Biochemist: The target is 4Fe-4S ferredoxin from Clostridium, and the binder is a nanobody.
Target sequence: MGRKEMNTIIYYFTGTGNSLYIARETACYLGDCEIVPMAKLINEENIECNYDKVGIIFPIYYGGLPKIVLEFMNKLKVKEDTYVFAISTKGGTEGIPMKQIDSILKKQNNKLSFSHYVTMPDNYIKIYKVKDDEYIKNLIEKEKRILLRELNLVKDNKIKPIKKGLYYYTISPLYKSFIRSVNFKDQKLVIDGNCTRCGLCQKICPVDNIYLVNGFPSWKHECQQCMACIQACPKRSINIGKKTVNRKRYINPYVHVNDIINQKR
Starting nanobody sequence: QVQLQESGGGLVQPGGSLRLSCAASGSIFSILEMGWYRQVPGKERELVATINSGGRLDFADSARGRFTISRGNAKNTVYLQMNNLKPEDTAVYYCWSLVYGDTERVTWGQGTQVTVSS

Predicted starting complex, target first:
Amino acid sequence: MGRKEMNTIIYYFTGTGNSLYIARETACYLGDCEIVPMAKLINEENIECNYDKVGIIFPIYYGGLPKIVLEFMNKLKVKEDTYVFAISTKGGTEGIPMKQIDSILKKQNNKLSFSHYVTMPDNYIKIYKVKDDEYIKNLIEKEKRILLRELNLVKDNKIKPIKKGLYYYTISPLYKSFIRSVNFKDQKLVIDGNCTRCGLCQKICPVDNIYLVNGFPSWKHECQQCMACIQACPKRSINIGKKTVNRKRYINPYVHVNDIINQKR
Amino acid sequence: QVQLQESGGGLVQPGGSLRLSCAASGSIFSILEMGWYRQVPGKERELVATINSGGRLDFADSARGRFTISRGNAKNTVYLQMNNLKPEDTAVYYCWSLVYGDTERVTWGQGTQVTVSS
């Protein structure tokens, strides 16, 4: 009855818009999709999903699932016959996120039926410099064409198994260290005198980790290291020490800052 | 929940013009993007033109310079003005919307046939 109206749901998490862009392009290609941010649902104890086809779209952090995505996946309940696919946005290495998802699904007598990695501009500007706009747009267009060809497999419910490689199991200690510490990564964030007290950083934080004191941001130590506040600040007033002060900021060019703000609502 | 009402398709001679319209209705808090895709039988659906809530336009290369997309006075309506039509423009044209309500939702219309032939 109600299932005939909506067959596909896509859950996403994004910091700087790359994964939201991919979620929207995927939904457009597949048709009749609902797109739901993980951040909106994360405070629920259980997330029941009765859709026939489920997409999980997210960036890779330290070779694995962002902490919020891992938490979301552990709360998500799907039917045994649900077709589950995942698409990850990456700046560099692929890591273990697809195996993490597959393992969680297998505890529910399901599996990850399809996965794909999309290369996007790296948003971790402590280490990486943002390339020029023309390079970025060309990269995104190239990766979109590849994605759309791969999505034919998703449209047809084809199974592309996760290949087992020995190195899939070796990243775990570094990732576990990241997960233990990520909530406190906001301790390294500094605010400078260019801040206009506009409050955008509070609005854009996907997990409400920022509160204002006299108009200036303070962090609650629930950080995801998504880079949203740093990248979106219109005055570039939020930095990781001195390393990011002169670095170009990045928000996906096809996503508006308000779209990222709305992911938690 | 969201419905798209398309109109304006039909038969036209090469070099002619058509104006397609699409109106969105239902449970809508805001429209993030609307536009048009087209599909030739046996091929994948392809972009023609879109317009977002801020007025940003996106066009396929084949449409650039010949087609115009605009919003109507009621912001839930989009128009595609197609000029200098060619036989290769023959396709089913689908209205498409990305709508924000409680969540984001992609909705497609039923399609309208455009045929360009002598």
Every structure and binding outcome we discuss comes from a prediction model, not from a measurement.
The first mutant, numbering sequentially along each chain, is Asp102Gln/Glu104Ser, both in CDR3. What do the old residues do?

Structural biologist: Asp102 makes a backbone hydrogen bond to the target's Lys40. Glu104 forms a salt bridge with the target's Arg24, packs against its Ile35 and pairs with that residue backbone to backbone. The mutant is expected to be a much weaker binder, so the parent sequence stays. The model finds no reliable placement for the new side chains. Serine has no charge to offer Arg24, which probably contributes.

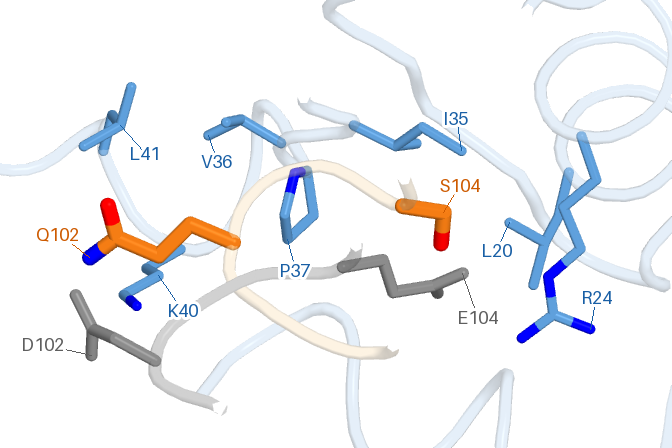
Asp102Gln/Glu104Ser, with old side chains gray, new ones orange and target residues, including Arg24, Ile35 and Lys40, blue. These views use one predicted model apiece and draw its polar contacts as dashes; only those that persist from model to model count as bonds in the text.

Biochemist: Next is Leu32Met/Tyr100Asn, one change in CDR1 and one in CDR3. Leu32 lightly contacts the target's Arg24 and Asp259, and Tyr100 lightly contacts its Asn262 and Arg265.

Structural biologist: This one is also expected to be a much weaker binder, and neither change is kept. Its binding pose is uncertain, so no new contacts can be read. Such slight old contacts don't explain so large a drop.

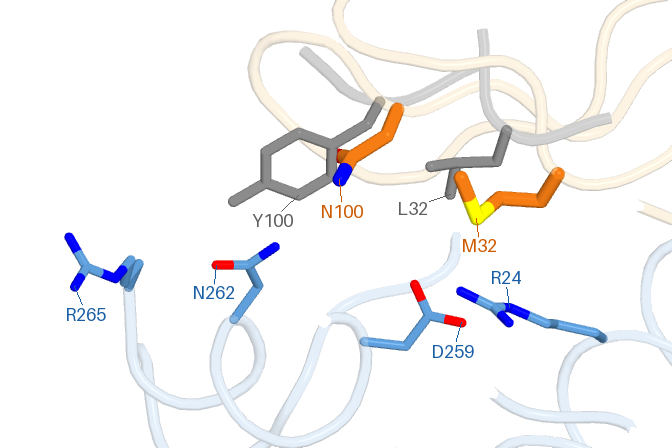
Leu32Met/Tyr100Asn, drawn with target residues Arg24, Asp259, Asn262 and Arg265.

Biochemist: What about Arg105Tyr/Val106Ile, side by side in CDR3?

Structural biologist: Arg105 grazes the target's Met6, Cys33 and Glu34. Val106 packs on Ala27 and pairs with Cys33 through backbone hydrogen bonding. Together the changes are expected to give a much weaker binder, and the parent sequence is unchanged. The model can't settle on a pose. One plausible factor is that tyrosine lacks the positive charge arginine holds near Glu34.

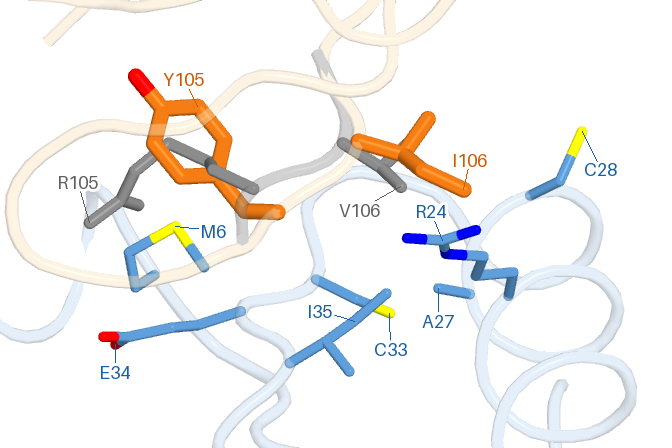
Arg105Tyr/Val106Ile, with target residues including Met6, Ala27, Cys33 and Glu34.

Biochemist: Now Thr103Asn/Glu104Asp, again in CDR3. Glu104 still has its Arg24 and Ile35 contacts, and its replacement keeps the negative charge.

Structural biologist: Thr103 hydrogen-bonds with the target's Glu34 and packs on Glu34 and Val36. Even with the charge kept, the mutant is expected to be a much weaker binder, and it is dropped. No trustworthy interface emerges. Aspartate is shorter than glutamate, so it may not reach Arg24 as well, though the Thr103 change could matter just as much.

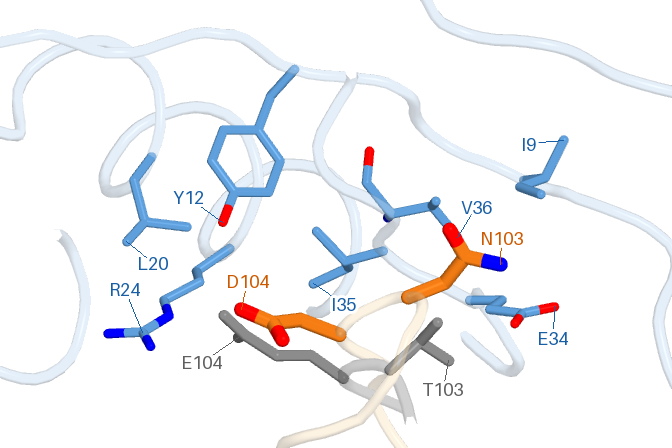
Thr103Asn/Glu104Asp, with target residues including Arg24, Glu34, Ile35 and Val36.

Biochemist: Then Ile31Val/Leu32Ile, in CDR1. Ile31 has no steady contact with the target, and Leu32 only brushes Arg24 and Asp259.

Structural biologist: This mutant is expected to be a stronger binder, so both changes enter the parent sequence. Ile32 now packs on the target's Arg24, while Val31 still has no steady contact. The firmer nonpolar packing at 32 may help, but the changes aren't tested separately.

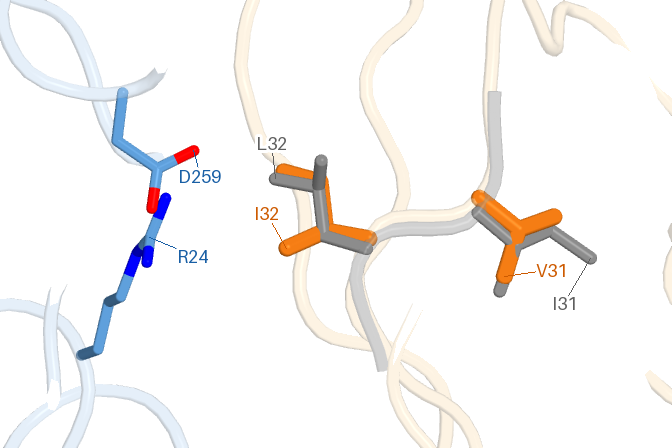
Ile31Val/Leu32Ile, drawn with target residues Arg24 and Asp259.

Biochemist: On that new parent, the mutant is Arg105Glu/Thr107Val. What is at stake in this part of CDR3?

Structural biologist: Arg105 now forms a salt bridge with the target's Glu34, and Thr107 lightly contacts Asp32. The mutant is expected to be a much weaker binder, and the parent sequence stands. Its pose is unresolved. Glutamate at 105 would bring a negative charge towards Glu34, a likely source of repulsion.

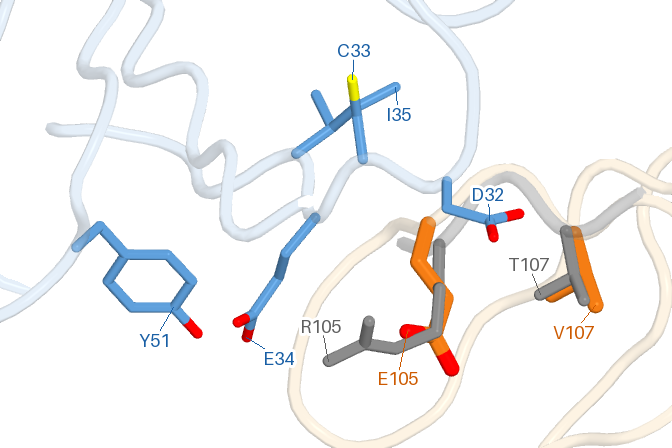
Arg105Glu/Thr107Val, with target residues including Asp32, Cys33 and Glu34.

Biochemist: Asp102Arg/Glu104Asp returns to two familiar positions. Asp102 still bonds to Lys40 through its backbone, and Glu104 still engages Arg24 and Ile35.

Structural biologist: The pair is expected to be a much weaker binder, and neither change is carried forward. The new contacts can't be assigned. Arginine at 102 would add a positive charge near Lys40, which may be unfavorable, but the effect can't be separated from that of the shorter acid at 104.

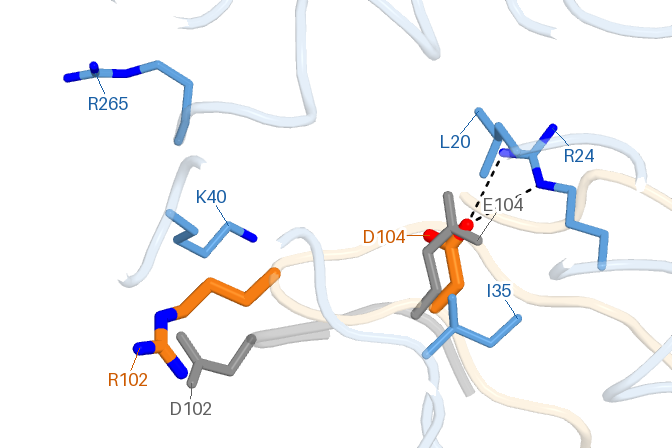
Asp102Arg/Glu104Asp, with target residues including Arg24, Ile35 and Lys40.

Biochemist: Next is Leu98Asn/Tyr100Arg, also in CDR3.

Structural biologist: Leu98 packs on the target's Arg24, and Tyr100 lightly contacts Asn262. With both replaced, the protein is expected to be a much weaker binder, so the parent sequence is kept. Again the model offers no dependable pose. Asparagine is polar and a poor substitute for leucine's nonpolar packing, which may be part of the problem.

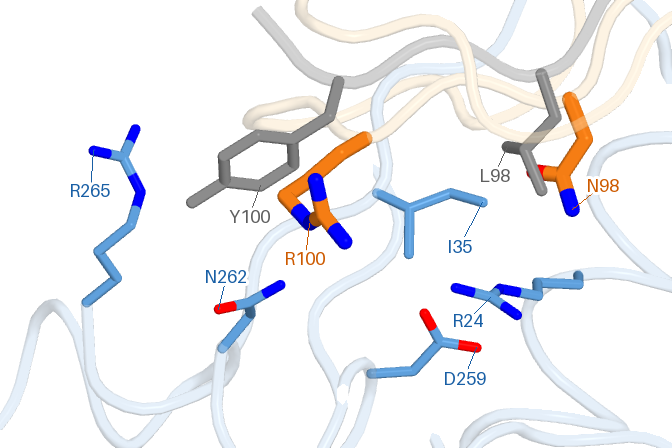
Leu98Asn/Tyr100Arg, with target residues including Arg24, Asp259 and Asn262.

Biochemist: Moving to CDR2, the mutant is Gly54Met/Arg56Gln. Gly54 has no steady contact, while Arg56 packs on the target's Tyr254.

Structural biologist: It is expected to be a much stronger binder, and both changes are adopted. Met54 packs on the target's Tyr254 and His256. Gln56 keeps the Tyr254 packing and hydrogen-bonds to the backbone of Pro253. The pose also shifts: the binder's Tyr37 trades Cys28 for Tyr29, its Glu44 packs on Asn152, and its Glu33 sits near the like-charged Glu25. Methionine probably helps by supplying a nonpolar side chain where glycine has none, but the pair shares the credit.

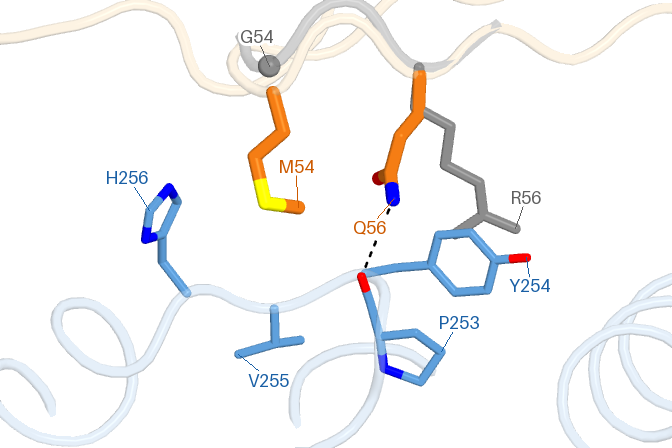
Gly54Met/Arg56Gln, drawn with target residues Pro253, Tyr254, Val255 and His256.

Biochemist: Does Glu33Asp/Leu98Arg suit this shifted pose? Glu33, in CDR1, lies near Glu25, and Leu98 packs on Arg24.

Structural biologist: The combination is expected to be a much weaker binder, and the parent sequence doesn't change. No contacts can be relied on. Arginine at 98 would place a positive charge against Arg24, so repulsion is a reasonable suspicion. Aspartate at 33 keeps the negative charge near Glu25.

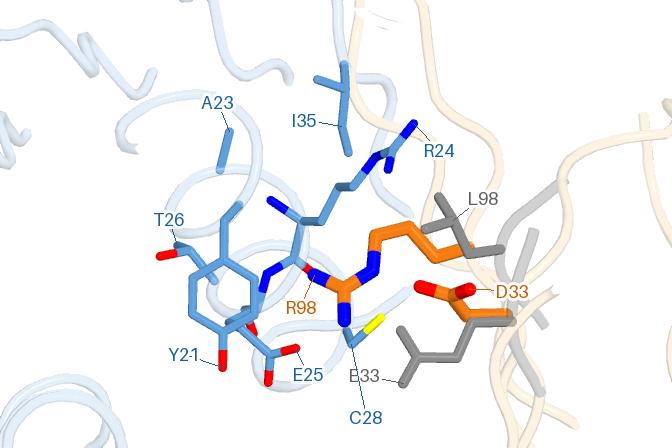
Glu33Asp/Leu98Arg, with target residues including Arg24, Glu25 and Cys28.

Biochemist: Leu57Thr/Tyr100Arg brings back a change seen beside Leu98Asn. Leu57, in CDR2, has no steady contact, and Tyr100 only touches Asn262.

Structural biologist: This time the mutant is expected to be a stronger binder, and both changes join the parent sequence. Arg100 forms a salt bridge with the target's Asp259, although it also lies near the like-charged Arg24. Arg105 of the binder gains packing on Met6, and Thr57 still makes no steady contact. The new charge pairing at 100 is the likeliest visible benefit, though Leu57Thr could contribute indirectly.

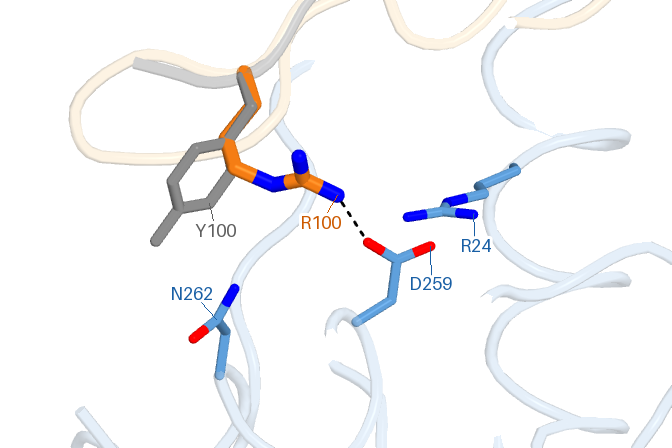
Tyr100Arg, drawn with target residues Arg24, Asp259 and Asn262.

Biochemist: Met54Tyr/Glu104Ser comes next. Met54 now packs on Tyr254, Val255 and His256. Glu104 keeps its Arg24 and Ile35 contacts, with Asp259 as a like-charged neighbor.

Structural biologist: That mutant is expected to be a much weaker binder, and the parent sequence is retained. Its interface can't be placed with confidence. Losing the negative charge opposite Arg24 is again a plausible cause, which leaves tyrosine at 54 unjudged.

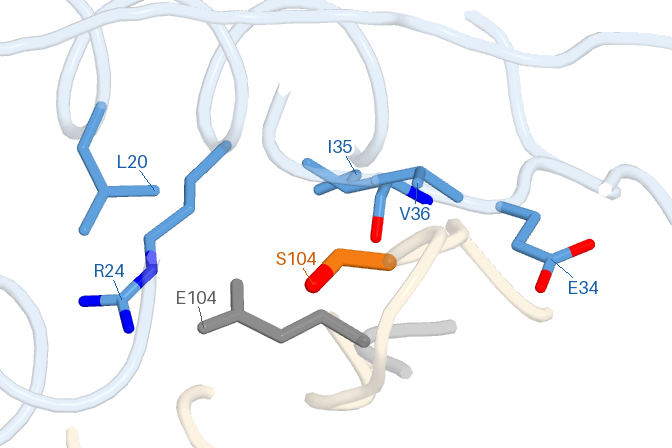
Glu104Ser, with target residues including Arg24, Glu34 and Ile35.

Biochemist: And Asn52Thr/Glu104Lys? Asn52, in CDR2, makes slight contact with Tyr254.

Structural biologist: Glu104 has the same role as before. The mutant is expected to be a much weaker binder, and both changes are discarded. The model gives no firm pose. Lysine reverses the charge facing Arg24, so attraction would probably become repulsion. The part played by Asn52Thr is unknown.

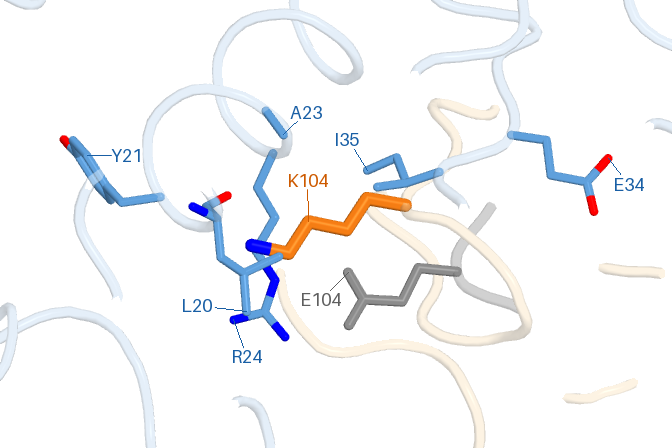
Glu104Lys, with target residues including Arg24, Glu34 and Ile35.

Biochemist: Arg100Ile/Arg105Pro removes two arginines from CDR3. Arg100 pairs with Asp259 and lies near Arg24, while Arg105 packs on Met6.

Structural biologist: The result is expected to be a much weaker binder, and the parent sequence keeps both arginines. The replacements have no clear contacts. Isoleucine can't form a salt bridge with Asp259, which may account for some of the loss.

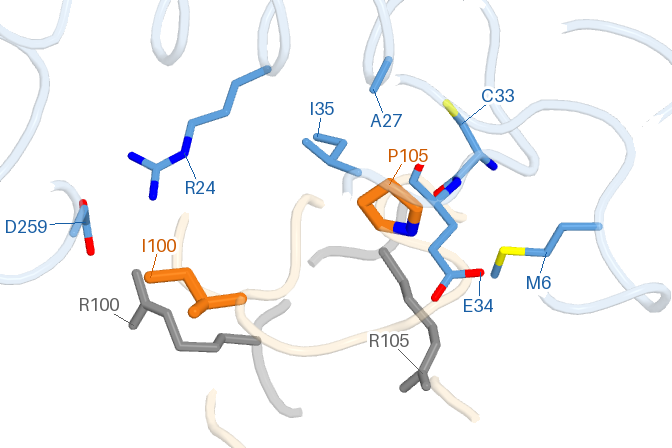
Arg100Ile/Arg105Pro, with target residues including Met6, Arg24 and Asp259.

Biochemist: Arg100Leu/Thr103Ser makes a gentler swap at 103, since serine keeps a hydroxyl. Thr103 still hydrogen-bonds with Glu34 and packs on Glu34 and Val36.

Structural biologist: Even so, it is expected to be a much weaker binder, and neither change survives. No settled pose appears. Leucine, like isoleucine, is uncharged and can't pair with Asp259, though the smaller serine may also cost some packing.

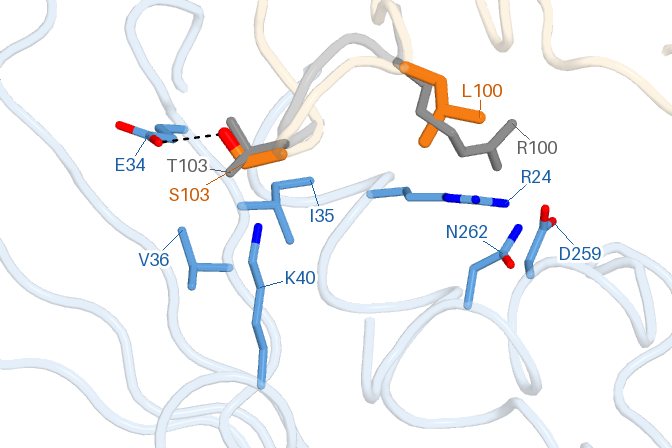
Arg100Leu/Thr103Ser, with target residues including Glu34, Val36 and Asp259.

Biochemist: Consider Leu98Met/Glu104Arg. Leu98 now packs on both Arg24 and Cys28, and Glu104 is still paired with Arg24.

Structural biologist: This mutant is expected to be a much weaker binder, and the parent sequence holds. The new contacts remain undefined. Arginine at 104 would set a positive charge against Arg24, the likelier difficulty, because methionine at 98 is still nonpolar.

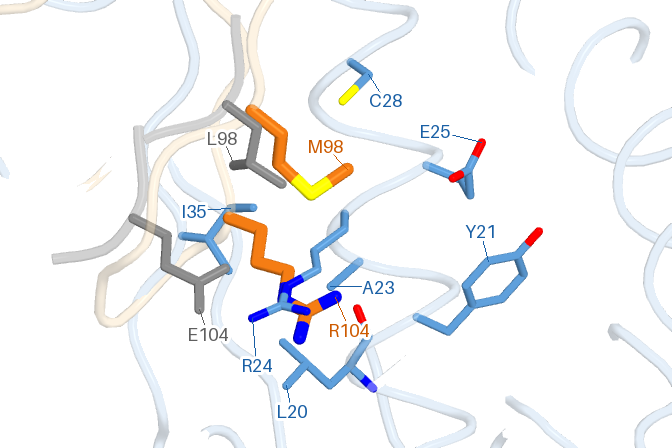
Leu98Met/Glu104Arg, with target residues including Arg24, Cys28 and Ile35.

Biochemist: And Asp102Phe/Thr103Trp, two aromatic residues in CDR3? The old pair has its backbone bond to Lys40 and its contacts with Glu34 and Val36.

Structural biologist: It is expected to be a much weaker binder, so the parent sequence stays. No confident arrangement replaces the old one. Tryptophan is far larger than threonine and may not fit beside Glu34 and Val36.

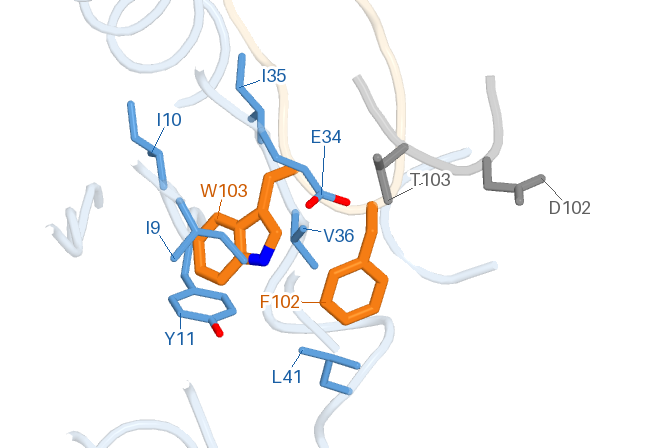
Asp102Phe/Thr103Trp, with target residues including Glu34, Val36 and Leu41.

Biochemist: Which sequence is the overall best?

Structural biologist: It is the parent carrying Ile31Val, Leu32Ile, Gly54Met, Arg56Gln, Leu57Thr and Tyr100Arg, expected to be a much stronger binder than the starting nanobody.
Final nanobody sequence: QVQLQESGGGLVQPGGSLRLSCAASGSIFSVIEMGWYRQVPGKERELVATINSMGQTDFADSARGRFTISRGNAKNTVYLQMNNLKPEDTAVYYCWSLVRGDTERVTWGQGTQVTVSS

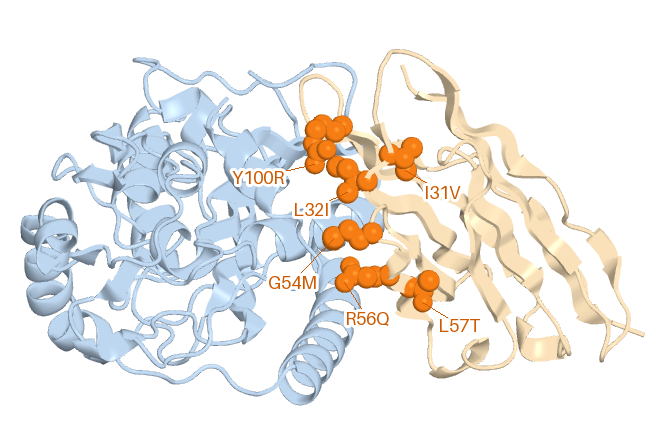
The whole final complex, with the target pale blue, the binder pale orange and the changed side chains as orange spheres.

Biochemist: So what does this target want from a binder?

Structural biologist: The predictions favor a CDR3 that keeps Glu104 opposite the target's Arg24. Serine, aspartate, lysine and arginine there all appear in much weaker mutants, though always beside another change. They also favor leucine at 98, threonine at 103, and arginine at 105, near Glu34 and Met6. Asparagine, arginine and methionine at 98 all fare badly in pairs, as do asparagine, serine and tryptophan at 103. Asp102 is best left alone too, although its known bond is through the backbone, so the contacts don't show why its side chain matters.

At 100, arginine can pair with Asp259, but it succeeds only beside Leu57Thr, not beside Leu98Asn in an earlier parent. In CDR1, isoleucine at 32 offers nonpolar packing on Arg24. In CDR2, methionine at 54 and glutamine at 56 suit the stretch from Pro253 to His256. Framework residues Tyr37, Glu44, Arg45 and Trp108 add contacts around Tyr29 and Asn152, but no change tests them.

What to avoid, on these predictions, is positive charge at 98 or 104 facing Arg24, negative charge at 105 facing Glu34, and bulky side chains at 103. Because every mutant combines two changes, single changes would be needed to assign each effect.